A tryptophan in a loop of the target, an ArsR family transcriptional regulator from Actinomycetota, was the most distinctive residue of the site studied here. It followed a phenylalanine, and the rest of the site was mostly helical, mixing alanines and other aliphatic residues with charged ones. The binder was a nanobody (VHH). All structures and changes in binding described here were predicted, not measured.

Target sequence: MDVFQAVADPVRRSMVERLADRGEATAGELSELAEQRFGIRQPTASKHLKVLREAGLVTSTVDAQRRVYRLEPGPLDDLAGWAARQTRFWNGRLDALERHLDSDGSTS

Starting nanobody: QLQLVESGGGLVQAGGSMRLSCAASGSIIFLPFGWHRQAPGKQRELVAAIFFRNTGYDDSVKGRFTISRDNTKNTVYLQMNSLKVEDTAVYYCARYSIFDGSIKYWGQGTQVTVSS

The predicted pose of the binder on its target:
Amino acid sequence: MDVFQAVADPVRRSMVERLADRGEATAGELSELAEQRFGIRQPTASKHLKVLREAGLVTSTVDAQRRVYRLEPGPLDDLAGWAARQTRFWNGRLDALERHLDSDGSTS
Amino acid sequence: QLQLVESGGGLVQAGGSMRLSCAASGSIIFLPFGWHRQAPGKQRELVAAIFFRNTGYDDSVKGRFTISRDNTKNTVYLQMNSLKVEDTAVYYCARYSIFDGSIKYWGQGTQVTVSS
């Protein structure tokens, strides 16, 4: 499974963002995020983590009785390179900025 | 909760150089960042962005400004060369969502004033 398929799902994107923000997270913390934000239960959260792991986006280690997940930089760097080649990310065309600019400059 | 603190602004003569710093309270390795600026009476506008080794610039600063980062210091930089009076603005560091480009966090801003 490639990295693009792995991040197509909003639950998996939220898990990746949390890991990027925090550096690491336990399986329990990621399950809690999934439940709080999306209403999904632990077995489904574990399935999402498996998808991320099989795509190479995360690794885990066991510390005592906790499974701790971390991001792998390589696949995410590949995604960043693809996004840059598509130019949408770098063109600065955020909806909020464009609405704000349009609203300020619309009257004369 | 990630905090962003800008520094390095001040007064500089046109043609001069200045480096801004954006210190993050946590790891920046996996996160996209950008510099925005707001001149008096104008809207905040994107100046430069960085995500891993990929960078992008507004056409008005391309060739003069360089965005970079130091992952060990959790700091994003904006090197500004050949400064113009038109570059006068408050400069803000921003952290974007990885996947949709929305802004999650803003810094407090640092003033850059370019005098002729």

Numbering is sequential along each chain and follows no antibody scheme. At the start, CDR3 set Phe99 against target Val7, Arg13, Val16, Glu17 and Leu79, and its Arg95 formed salt bridges with target Glu17 and Asp21. CDR1 lay around target Ala20, while CDR2 covered the target from Pro73 to Trp90.

The first design, N54Q with F99M, was disfavored by the calculation. Binder Asn54 had rested on target Ala84 and Trp90, and methionine replaced the broad ring of Phe99 with a flexible chain. The variant could not be placed reliably, so its contacts were unknown.

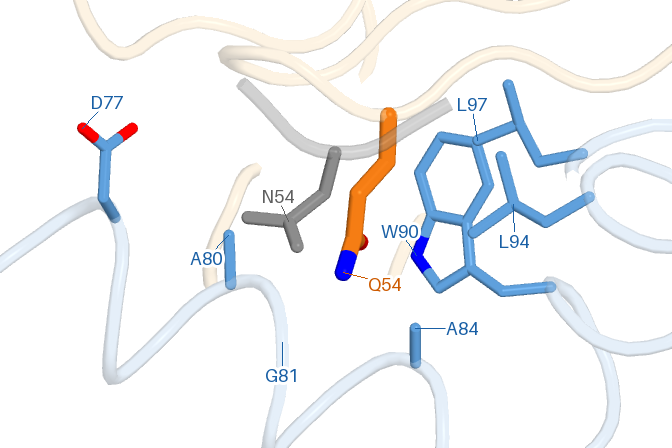
N54Q near target Ala84 and Trp90, with the old side chain gray, the new one orange and target residues blue. Throughout, dashed lines are the polar contacts of just the one model drawn; a bond that most other predictions lack is treated as absent in the text.

Predicted binding was also weaker with A49G and F99L. Glycine removed the methyl group that binder Ala49 had laid on target Trp90, and leucine kept position 99 hydrophobic but smaller. Lost packing was a plausible cause, though no dependable complex emerged.

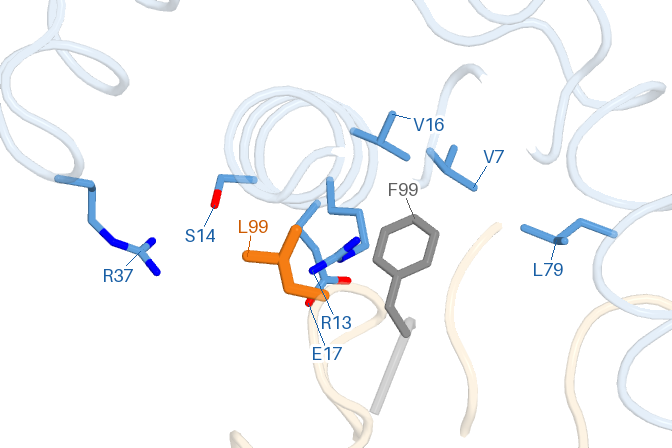
F99L laid onto the earlier pose, near target Val7, Val16 and Leu79.

F30N with I98V sent computed binding far down. Binder Phe30 had covered target Ala20, Leu71, Pro73 and Leu76, a nonpolar patch that probably suited asparagine poorly. Binder Ile98 had met target Glu17 through packing and a backbone hydrogen bond, and with the new pose uncertain, either mutation could have mattered.

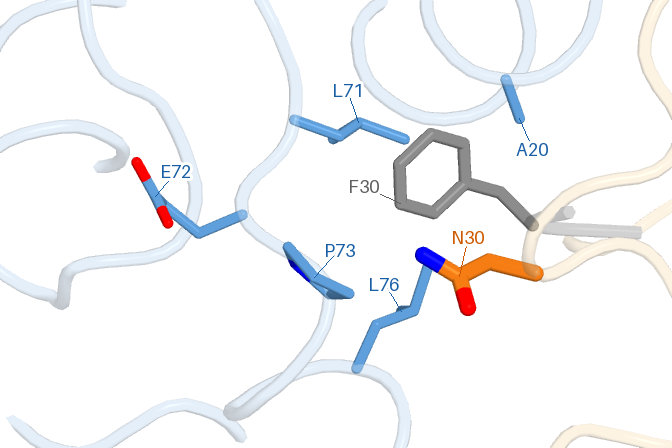
F30N laid onto the earlier pose, near target Ala20, Leu71 and Pro73.

R53Y with F99W was predicted to be deleterious. Tyrosine could not keep the salt bridge from binder Arg53 to target Asp77, and tryptophan may have been too bulky at position 99. No trustworthy structure was available to check this.

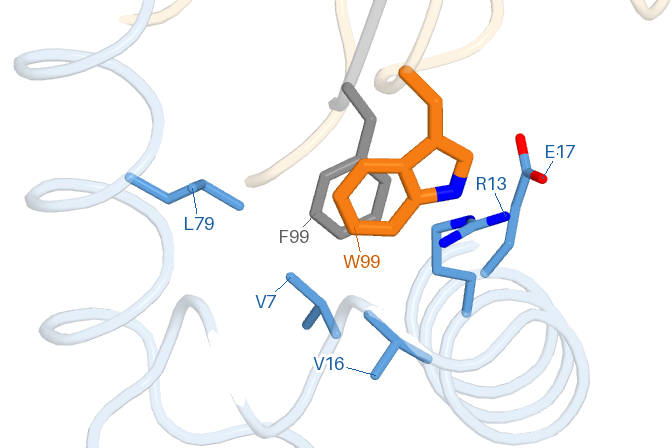
F99W with target Val7, Arg13, Val16 and Leu79.

I50L with G101R was predicted to be neutral and was not kept. Although the pose moved, binder residue 50 only grazed target Trp90 before and after, and binder residue 101 found no lasting partner.

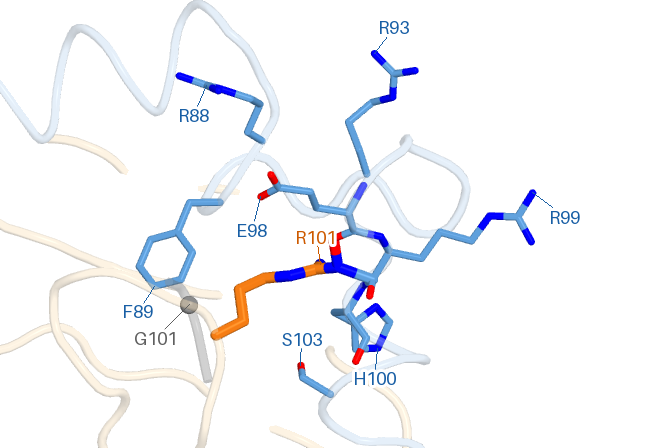
G101R with target Phe89, Arg93 and Glu98.

The calculation disfavored L31H with I98V. A more polar ring replaced the leucine on target Ala20, and the side chain against target Glu17 was shortened. The binding geometry was unresolved, and the two effects could not be separated.

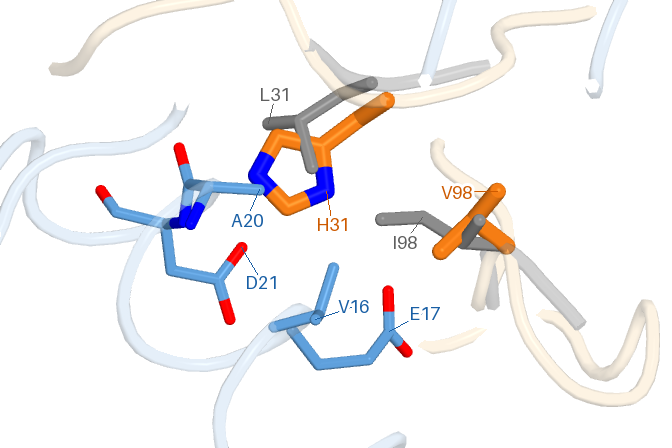
I98V and L31H laid onto the earlier pose, near target Glu17 and Ala20.

With Y96E and F99I, predicted binding was much weaker and the placement unreliable. Binder Tyr96 had made no steady target contact, so glutamate may have acted through loop shape or charge. Branched isoleucine was presumably a poor substitute for the flat ring at position 99.

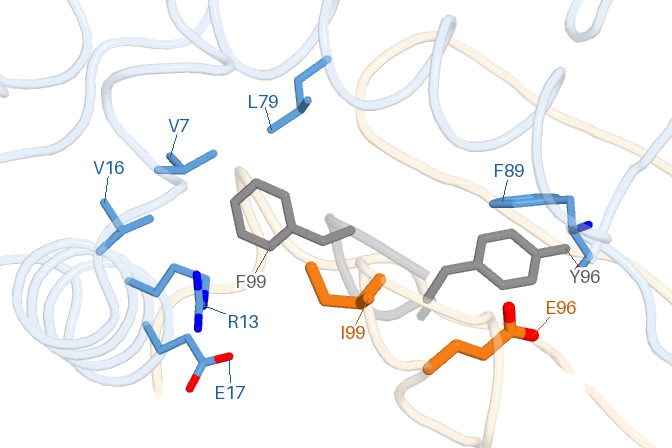
F99I and Y96E with target Val16, Glu17, Leu79 and Phe89.

Computed binding went down for S97T with F99E. Binder Ser97 had hydrogen-bonded to target Glu17, and glutamate at position 99 would have brought a negative charge near that same acid, among nonpolar side chains. Repulsion was only an inference, since the model did not settle on a pose.

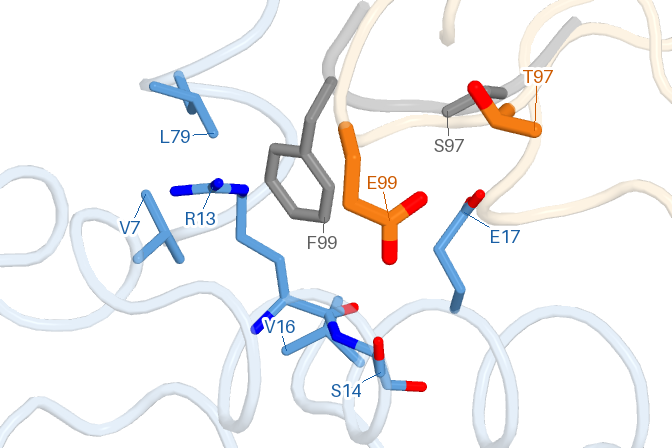
F99E and S97T laid onto the earlier pose, near target Arg13 and Glu17.

F51Y with F52E was strongly disfavored by the calculation. Binder Phe51 had sat on target Ala80, and binder Phe52 on target Pro73, Leu76 and Asp77. Trading a ring for a carboxylate beside that aspartate seemed the likelier problem, but the new contacts could not be determined.

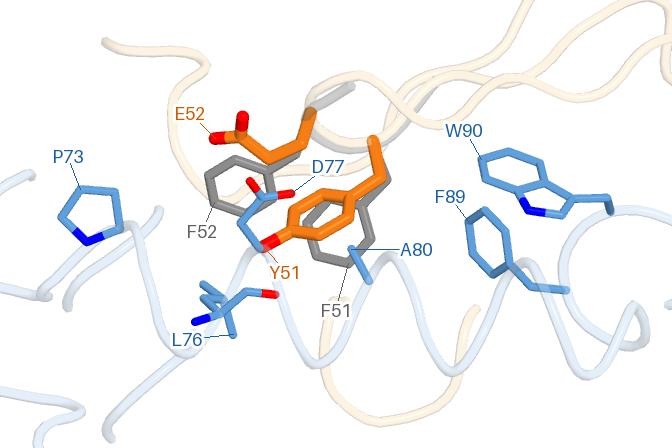
F51Y and F52E laid onto the earlier pose, near target Leu76, Asp77 and Ala80.

F51W with T55R made predicted binding stronger, and this design replaced the starting one as the best so far. In a shifted pose, binder Trp51 stayed on target Ala80 and also reached Phe89. Binder residue 55 merely exchanged a glancing contact with target Trp90 for one with Leu97. The larger ring was thus the more plausible contributor, although it was not tested alone.

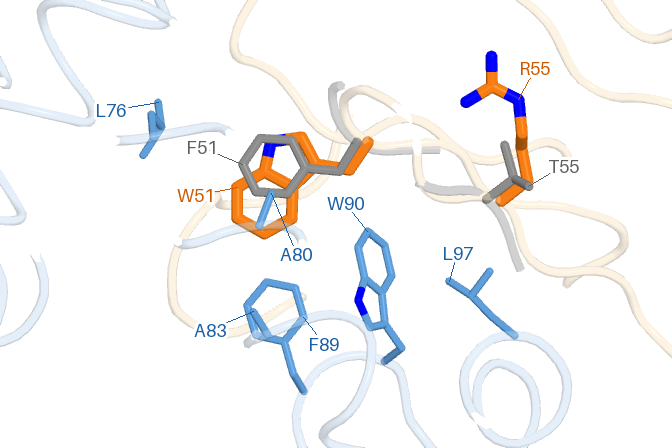
F51W and T55R with target Ala80, Phe89, Trp90 and Leu97.

On that background, F52Y with F99Y was predicted to be strongly deleterious. Binder Phe52 had lain against target Leu76, Asp77 and Ala80, and binder Phe99 against target Val7, Arg13 and Val16. Each ring gained only a hydroxyl, yet no credible pose remained, suggesting that at least one site lacked room or a partner for that group.

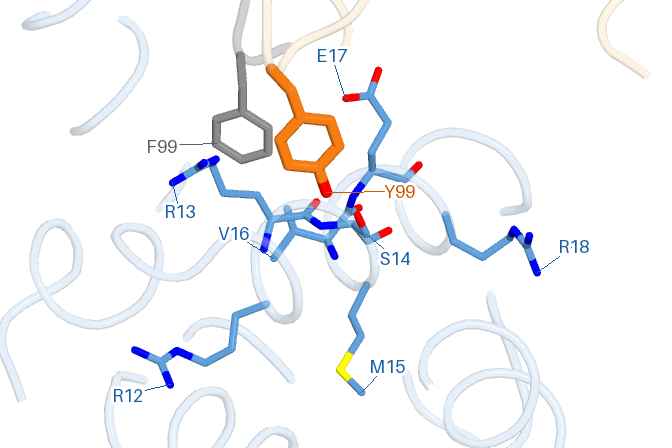
F99Y laid onto the earlier pose, near target Arg13, Val16 and Glu17.

Computed binding went up with L31Y and N54H, and both were carried forward. Binder Tyr31 kept the leucine's contact with target Ala20, leaned on Asp21, and hydrogen-bonded to that aspartate and to the Glu17 backbone. Where asparagine had touched target Ala84, binder His54 also covered target Ala80 and Gly81 and bonded to the glycine's backbone. Such small residues leave a helix surface accessible to a ring. As the pose adjusted, binder Phe99 regained target Glu17, which lost its salt bridge to binder Arg95 and its bond to the Ile98 backbone. Binder Leu46 also left target Arg93.

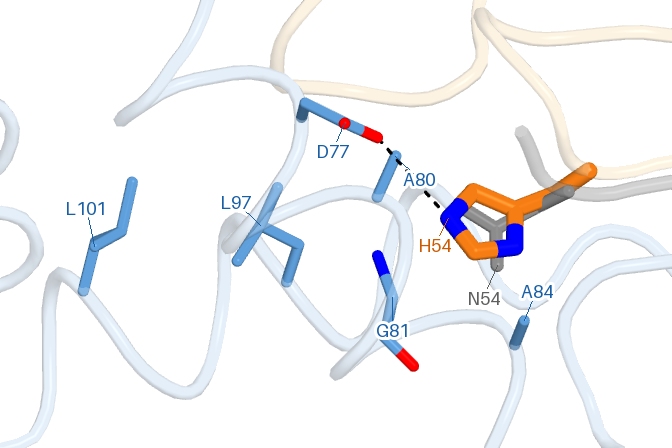
N54H with target Asp77, Ala80, Gly81 and Ala84.

R55T with G56N was favored by the calculation and became the best design so far. The pose moved again, and the restored binder Thr55 had no steady contact, whereas the arginine had brushed target Trp90. Binder Asn56 packed against that tryptophan, which glycine had hardly reached, and this added coverage may have explained the gain.

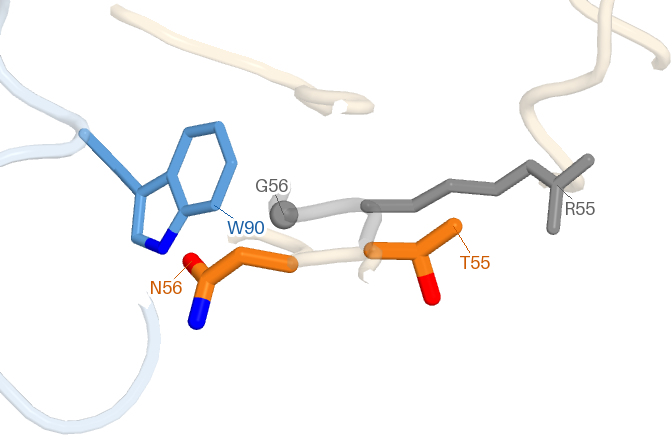
R55T and G56N with target Trp90.

Two reversions, W51F and N56G, made predicted binding much weaker. Binder Phe51 still met target Ala80 and Phe89 but lost Leu79, which the tryptophan had by then reached, and binder Gly56 gave up most of the contact with target Trp90. This supported the joint value of Trp51 and Asn56 without apportioning it.

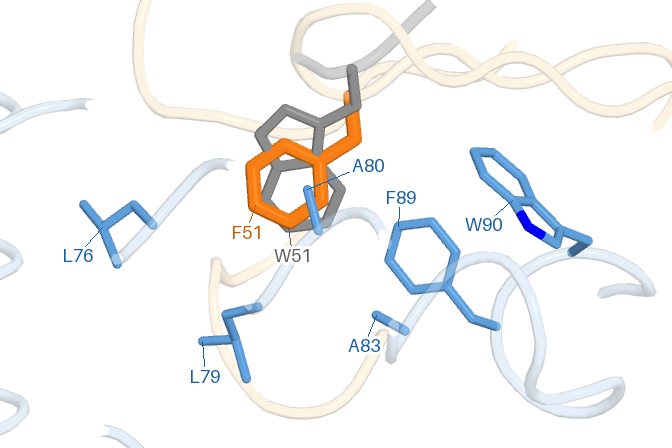
W51F with target Leu79, Ala80 and Phe89.

F30I with A49I lowered computed binding. Binder Ile30 touched target Ala20, Leu71 and Pro73 just as phenylalanine had, while binder residue 49 switched from target Trp90 to Phe89. Leaving the tryptophan or fitting the nonpolar patch less closely could have been responsible, but the contacts did not decide between them.

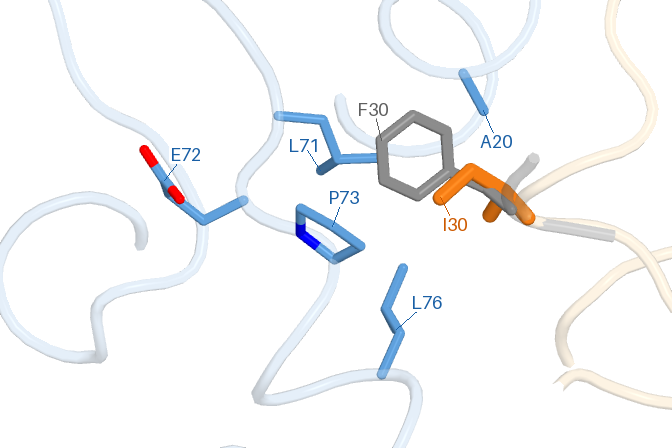
F30I with target Ala20, Leu71 and Pro73.

Y31N with H54N left predicted binding about the same, so Tyr31 and His54 stayed. Binder Asn31 only skimmed target Glu17 and Ala20, and binder Asn54 kept just target Ala84. The hydrogen bonds from both positions disappeared, including one from His54 to target Asp77. Gains elsewhere may have compensated: binder His36 met target Leu97, binder Arg44 met target Leu101, and the binder's Ile98 backbone again bonded to target Glu17.

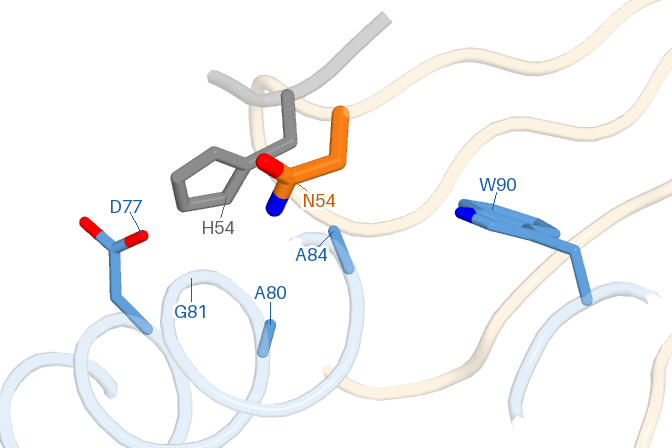
H54N with target Asp77, Gly81 and Ala84.

The best design overall carried L31Y, F51W, N54H and G56N. Its predicted binding was much stronger than that of the starting nanobody, and its interface was modelled with confidence.

Final sequence: QLQLVESGGGLVQAGGSMRLSCAASGSIIFYPFGWHRQAPGKQRELVAAIWFRHTNYDDSVKGRFTISRDNTKNTVYLQMNSLKVEDTAVYYCARYSIFDGSIKYWGQGTQVTVSS

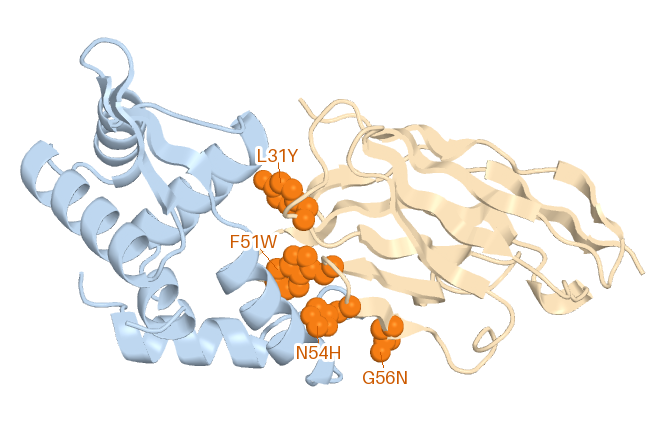
The final complex, with the target pale blue, the binder pale orange and side chains that differ from the start as orange spheres.

The predictions favored a binder that laid aromatic rings on the target's nonpolar surfaces: Phe30 on target Ala20, Leu71 and Pro73, Phe52 on target Leu76 and Ala80, and Phe99 among target Val7, Val16 and Leu79. They also favored the larger Trp51, spanning target Leu79 and Phe89, together with Asn56 and a small Ala49 against target Trp90. Binder Arg95 supplied a positive charge for target Asp21. Binder Tyr31 and His54 offered hydrogen bonds to the target's acids and backbone, although a pair of asparagines did about as well.

The calculation disfavored every design that replaced binder Phe30, Phe52 or Phe99, always with a second mutation present. On that evidence, the changes to avoid were adding charge or polarity at those positions, resizing their rings, and giving up the packing around target Leu79 and Trp90.